A binder for this nucleotidyltransferase domain-containing protein from DPANN archaea faces a mixed surface: it must cover exposed hydrophobic side chains on helices and strands while accommodating the charges around them. All structures and binding effects here come from computation, not experiment.

Target: MNISAIKKMIIALDKKKKIRFIFLFGSVAEQRNTPLSDVDIAIYYDDSAVERFNFRKKVSGFLPDLLDVQIFQDLPLAVQQEVIKGKVVYCDDREFMISTCIRVVREFSSFEKYYRAYLDPLLREVSA

Starting binder, a 64-residue, two-helix miniprotein: SIFEIAYNYFVKLYKLRYRFKKGNGLSEKEYKKLLKEIEKEAKKELEEEIDKQFEEEEEEEEEE

Co-folded model of the target and the binder:
Amino acid sequence: MNISAIKKMIIALDKKKKIRFIFLFGSVAEQRNTPLSDVDIAIYYDDSAVERFNFRKKVSGFLPDLLDVQIFQDLPLAVQQEVIKGKVVYCDDREFMISTCIRVVREFSSFEKYYRAYLDPLLREVSA
Amino acid sequence: SIFEIAYNYFVKLYKLRYRFKKGNGLSEKEYKKLLKEIEKEAKKELEEEIDKQFEEEEEEEEEE
């Protein structure tokens, strides 16, 4: 699997230049190539929901079946967190990507009742 | 990873907020100063991690 060629193809399809970043996640992010559907590509496409859907369809049509293409903005928050555990392969604005990643972690951590119950015992042990 | 750095940032924020709320000798001025330092450190670490990931990708392309 040639990541550079795939990235270049995706970027060539972005004629309106709306891609802000691209992540690889799943088995490819762990540097292992595995059977079909273990390779996921997440694209942040800075356009309307209709345009994001159209772009996802277009890219999926040009890529091999073993590659899953997803639009970052349209993923559930928990999946967005899994995406940023992967590997960034394209980014047009580092500050934008950093702010987005921080926002995702912040919003995921806003299930604070679950994390505070877990972290509060840990913090009490550290303070003792 | 980018996730780990962002997650650790929020753990540090939570630990600092906990210290401040407990009143363990941490003034509001000290609290605000430490918040800024944690944020600055985290942004620097994230920028370095992004650079590292791009550098790794370039090496793989050149090797192959």

Each variant is made from, and compared with, the best design so far. Mutated residues belong to the binder, and their contact partners to the target.

## Variant 1

Problem: Ile50, in helix 2, rests against target Met97 and Ile98. Could Ile50Glu give the binder a tighter hold?

Solution: No, a looser hold is predicted, so Ile50 stays. The binder cannot be placed reliably, plausibly because burying a carboxylate against hydrophobic side chains is costly.

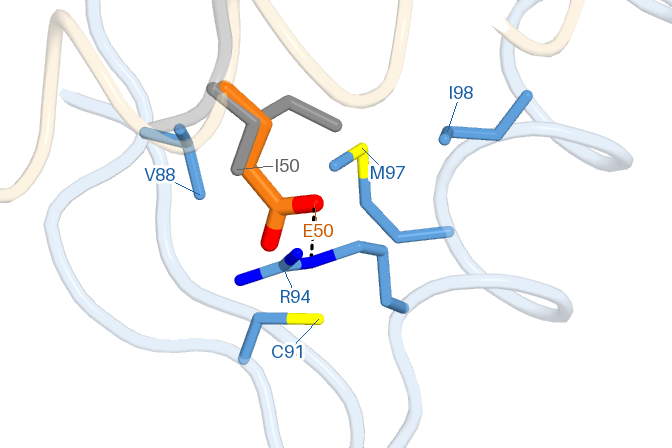
Ile50Glu near target Met97 and Ile98, with the old side chain gray, the new one orange and target residues blue. The close-ups each come from a single predicted structure, whose polar contacts are dashed; some don't hold up in repeat predictions, and the text doesn't count them.

## Variant 2

Problem: Phe10, in helix 1, contacts target Ile102, Val105 and Arg106. Does Phe10Gln help or hurt?

Solution: It helps predicted binding and is kept. Gln10 retains Arg106, while binder Tyr7 gains Val105 and binder Tyr18 loses Leu123. These contacts do not readily explain the gain.

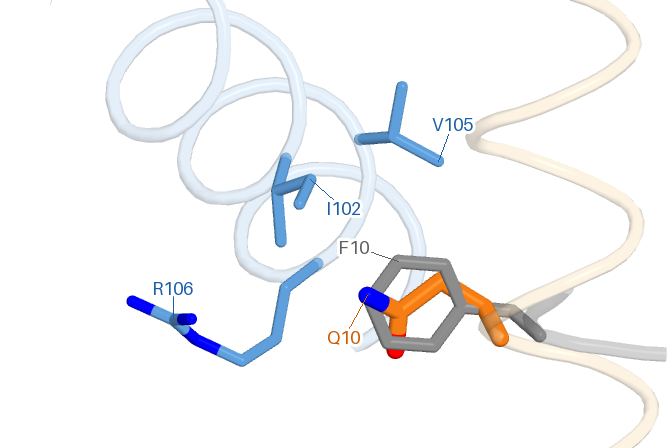
Phe10Gln beside target Ile102, Val105 and Arg106.

## Variant 3

Problem: Tyr14 grazes target Arg116, and Lys43, in helix 2, forms a salt bridge with Glu95. How does Tyr14His with Lys43Arg fare?

Solution: It fares better in the model, and both mutations carry forward. His14 only brushes Lys113, whereas Arg43 lies against Ile98 and Ile102 and hydrogen-bonds to Ser99. Arginine's reach may help, but neither mutation is tested alone.

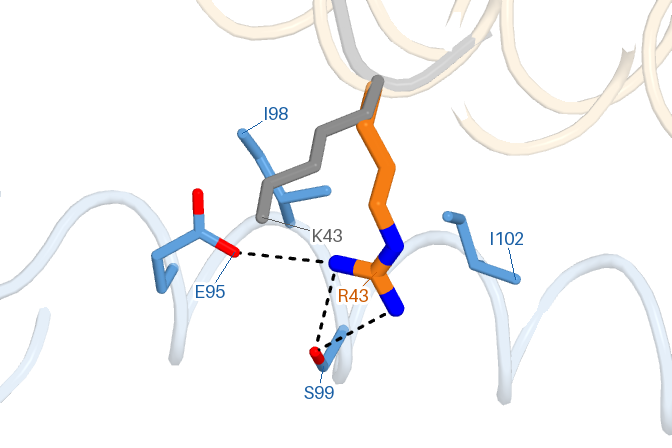
Lys43Arg among target Glu95, Ile98, Ser99 and Ile102.

## Variant 4

Problem: Lys21 has no lasting contact, while Glu61 hydrogen-bonds to target Ser4. Do Lys21Leu and Glu61Ser make a weaker or stronger partner?

Solution: Apparently neither, as computed, and both are dropped. Leu21 reaches Leu123, but the short Ser61 merely skims Ser4, so gain and loss may cancel.

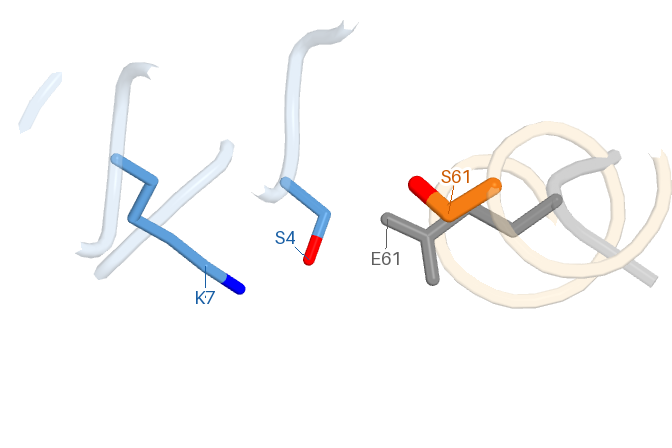
Glu61Ser near target Ser4 and Lys7.

## Variant 5

Problem: Phe3, early in helix 1, nestles among target Gln81, Ile84, Lys85 and Val105; Glu61 hydrogen-bonds to Ser4. With Phe3Thr and Glu61Thr, would binding suffer?

Solution: Yes, predicted binding suffers greatly, and neither is kept. Thr3 retains only Ile84 and Lys85, and Thr61 just grazes Ile3. Lost packing and hydrogen bonding probably outweigh a salt bridge gained between binder Glu56 and target Lys87.

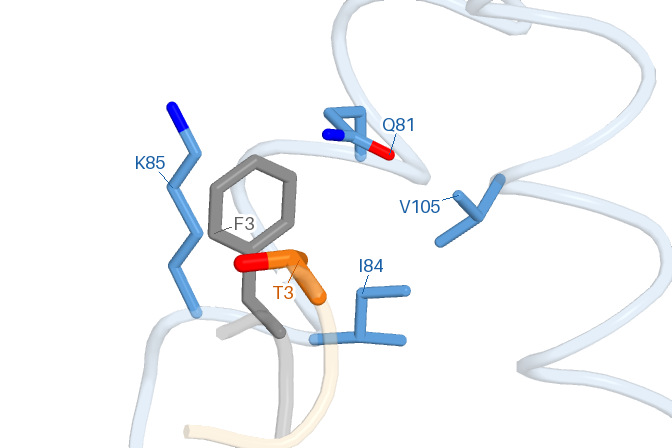
Phe3Thr among target Gln81, Ile84, Lys85 and Val105.

## Variant 6

Problem: Gln10 now contacts target Val105 and Arg106, while Glu47 brushes Arg94 and Ile98. Are Gln10Trp and Glu47Trp likely to reinforce the interaction?

Solution: No, it is predicted to stay much as is, and neither is adopted. Trp10 covers Arg106, Ser109, Ser110 and Lys113, hydrogen-bonding to Ser110; Trp47 meets Arg94, Glu95 and Ile98. Covering this largely polar surface may earn little.

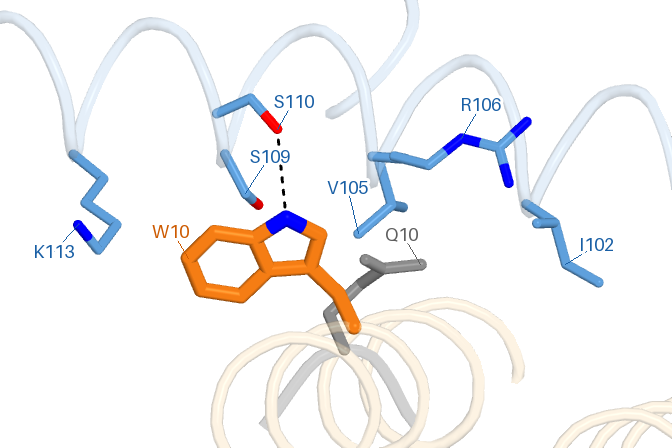
Gln10Trp near target Arg106, Ser109, Ser110 and Lys113.

## Variant 7

Problem: In helix 2, Glu45 lacks a steady partner, and Leu46 sits against target Ile98 and Ile102. Could Glu45Ala with Leu46Val tighten the hold?

Solution: No, the predicted hold is far looser, and both are discarded. No dependable binding arrangement emerges. Valine is shorter than leucine and less suited to helices, which may spoil the packing, though Glu45Ala could contribute.

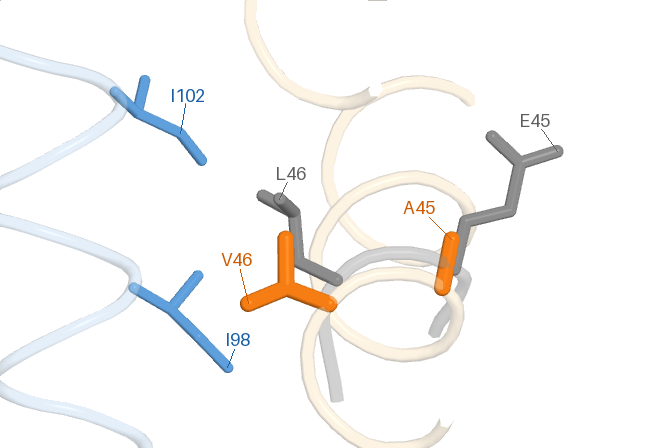
Leu46Val and Glu45Ala with target Ile98 and Ile102.

## Variant 8

Problem: Lys22 makes no stable contact, and Glu57, late in helix 2, forms a salt bridge with target Lys7. Do Lys22Arg and Glu57Phe help or hurt?

Solution: They help, by prediction, and both are kept. Arg22 stays unengaged, while Phe57 presses against Ile3, Ser4, Lys7 and Val89. Ring packing may be worth more than an exposed charge pair, although the gain belongs to both mutations together.

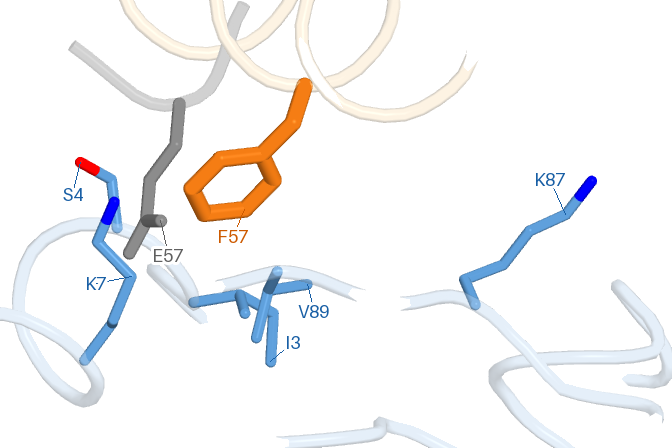
Glu57Phe among target Ile3, Ser4, Lys7 and Val89.

## Variant 9

Problem: Phe54 lies along the target strand from Val88 to Cys91. How does Phe54Leu fare?

Solution: It fares better in the prediction and becomes the best design so far. Leu54 keeps Val88, Val89 and Tyr90 but releases Cys91, and binder Glu47 settles against Arg94. A smaller hydrophobic side chain may let helix 2 seat more comfortably.

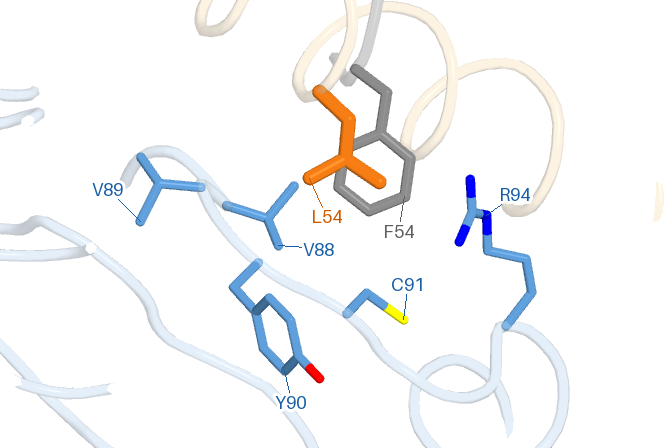
Phe54Leu along target Val88, Val89, Tyr90 and Cys91.

## Variant 10

Problem: Glu47 leans on target Arg94. Is the Glu47Arg variant a weaker or stronger partner?

Solution: Neither, the model suggests, so Glu47 remains. Arg47 keeps that contact and forms a salt bridge with Glu95, perhaps offset by repulsion from Arg94.

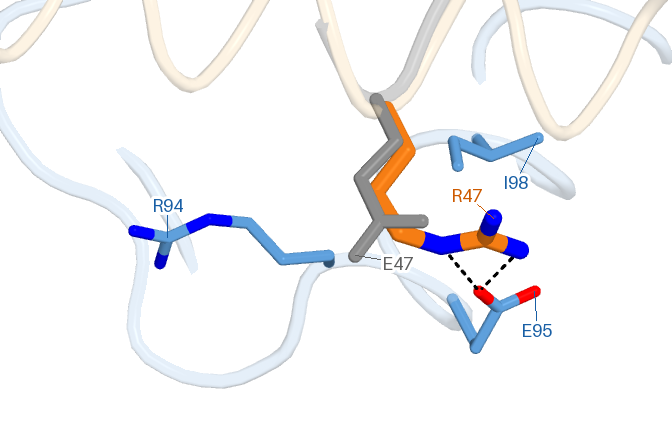
Glu47Arg beside target Arg94 and Glu95.

## Variant 11

Problem: Glu63, near the binder's end, has no regular partner. If Glu63Asn were made, would binding suffer?

Solution: No, it is expected to hold steady, and Glu63 stays. Asn63 is equally unengaged, so this charge seems dispensable.

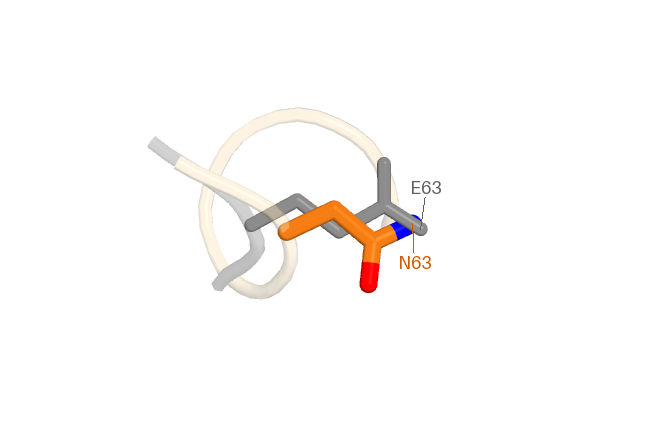
Glu63Asn, with no target residue nearby.

## Variant 12

Problem: Asn24 sits in the binder's loop, off the interface. Is Asn24Gln likely to reinforce the interaction?

Solution: No, the modelled interaction is essentially unchanged, and Asn24 remains. The longer amide still finds no partner.

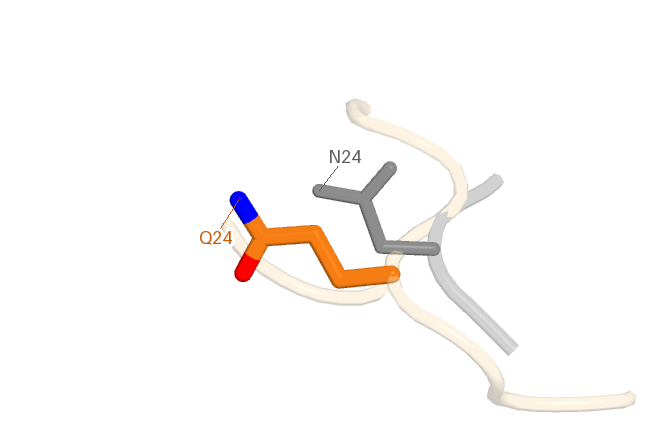
Asn24Gln, with no target residue in range.

## Variant 13

Problem: Phe20, in helix 1, makes no persistent contact. Could Phe20Tyr give a tighter hold?

Solution: No, the computed hold stays similar, and Phe20 is retained. The added hydroxyl finds nothing on the target. Elsewhere, binder Glu61 loses its salt bridge to Lys8 without evident cost.

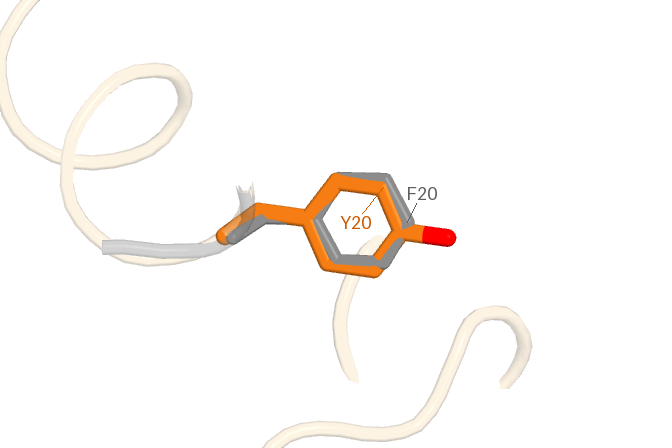
Phe20Tyr, with no target residue close by.

## Variant 14

Problem: His14 now rests on target Tyr115, and Arg22 has no steady partner. Do the reversions His14Tyr and Arg22Lys help or hurt?

Solution: Neither, by prediction, so they are not adopted. Tyr14 skims Lys113, Lys22 stays free, and binder Ile2 gains Ile84. This suggests that Arg43 and Phe57 drive the earlier paired gains.

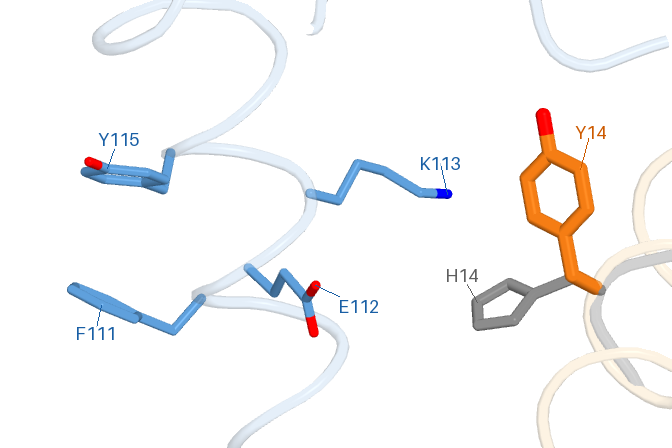
His14Tyr near target Lys113 and Tyr115.

## Variant 15

Problem: Asp51 forms a salt bridge with target Arg94; Phe57 contacts Ile3, Ser4, Lys7 and Val89. How does Asp51Glu with Phe57Tyr fare?

Solution: It fares worse in the model and is set aside. Glu51 preserves the bridge, but Tyr57 loses Ser4 and Lys7. The hydroxyl may displace the ring, though the longer acid could also be responsible.

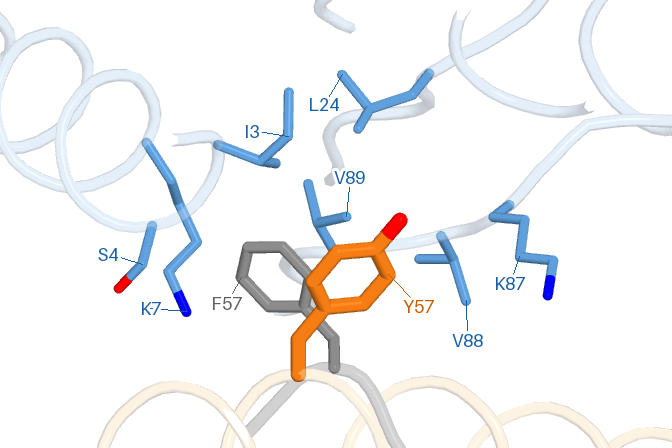
Phe57Tyr among target Ile3, Ser4, Lys7 and Val89.

## Variant 16

Problem: His14 touches target Tyr115, while Arg22 is unengaged. Do His14Val and Arg22Val make a weaker or stronger partner?

Solution: Apparently neither, as modelled, and both are dropped. Neither valine holds a contact, and binder Ile2 gains Ile84. The Tyr115 contact seems expendable.

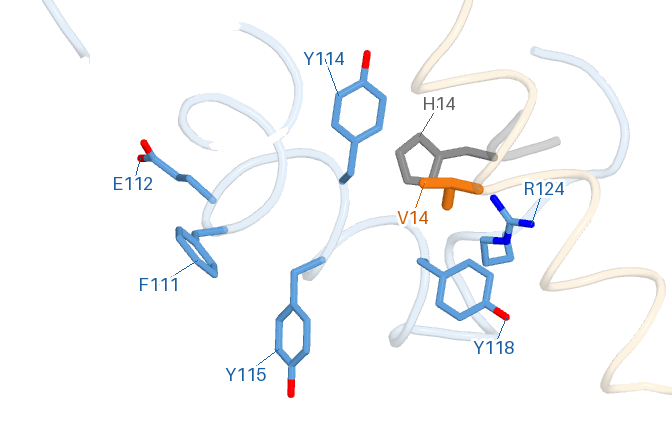
His14Val near target Tyr114, Tyr115 and Tyr118.

## Variant 17

Problem: Lys21 lacks a lasting contact, and Leu54 covers target Val88, Val89 and Tyr90. With Lys21Arg and Leu54Phe, would binding suffer?

Solution: Yes, it is predicted to suffer, so neither carries forward. Arg21 brushes Tyr115 and Phe54 regains Cys91, while binder Glu47 gains Ile98 and binder Ile50 gains Arg94. The added contacts do not explain the loss, but it agrees with the earlier preference for Leu54.

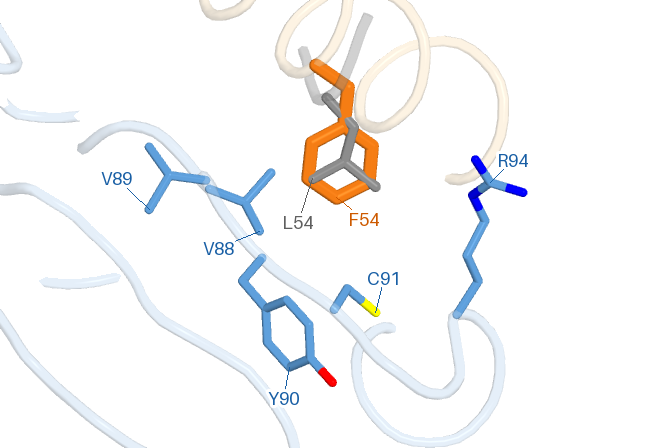
Leu54Phe along target Val88, Val89, Tyr90 and Cys91.

## Variant 18

Problem: Tyr18 has no steady partner, and Leu46 contacts target Ile98 and Ile102. Are Tyr18Phe and Leu46Trp likely to reinforce the interaction?

Solution: No, the predicted interaction is severely undermined, and both are rejected. Phe18 stays free, and Trp46 touches both isoleucines. However, binder Arg43 loses Ser99 and Ile102, and binder Glu47 loses Arg94, suggesting that the bulky indole crowds its neighbours.

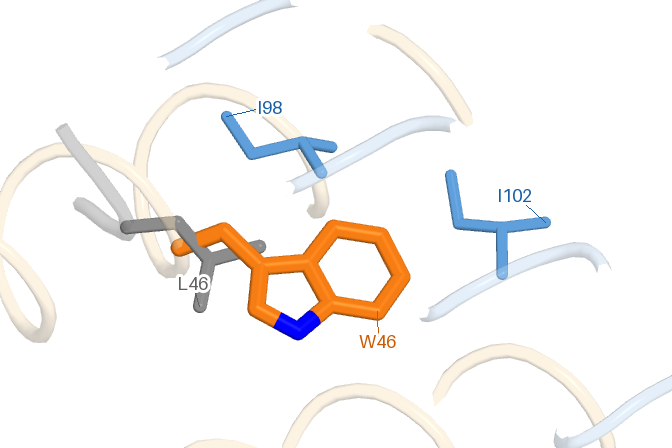
Leu46Trp against target Ile98 and Ile102.

## Variant 19

Problem: Asp51 pairs its charge with target Arg94. Could Asp51Asn tighten the hold?

Solution: No, the expected hold stays similar, and Asp51 remains. Asn51 hydrogen-bonds to Arg94, so a neutral polar partner appears sufficient.

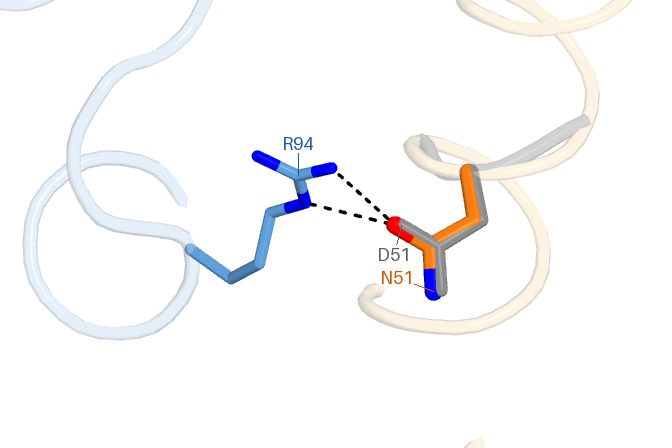
Asp51Asn beside target Arg94.

## The final design

The best design overall combines Phe10Gln, Tyr14His, Lys22Arg, Lys43Arg, Phe54Leu and Glu57Phe. It is predicted to bind far better than the start, with a confidently modelled interface.

Final binder: SIFEIAYNYQVKLHKLRYRFKRGNGLSEKEYKKLLKEIEKEARKELEEEIDKQLEEFEEEEEEE

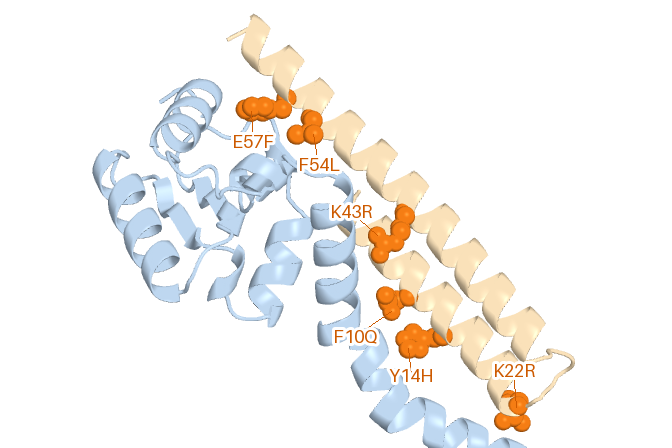
The final complex, with the target pale blue, the binder pale orange and mutated side chains as orange spheres.

The predictions favor hydrophobic side chains of well-matched size along binder helix 2: Leu46 and Ile50 against the target's Met97, Ile98 and Ile102 patch, Leu54 on the Val88 to Tyr90 strand, and Phe57 near Ile3 and Val89. In binder helix 1, they favor Gln10 over phenylalanine and support keeping Phe3 against Ile84 and Val105. Polar contacts complete the interface, with binder Arg43 reaching Ser99 and either aspartate or asparagine at position 51 meeting Arg94. Binder positions 14, 20, 22, 24 and 63 tolerate the changes tried.

The predictions argue against glutamate at binder position 50 and phenylalanine at 54. With less certainty, since the mutations come in pairs, they also discourage shrinking Phe3, making Leu46 smaller or bulkier, and adding a hydroxyl to Phe57.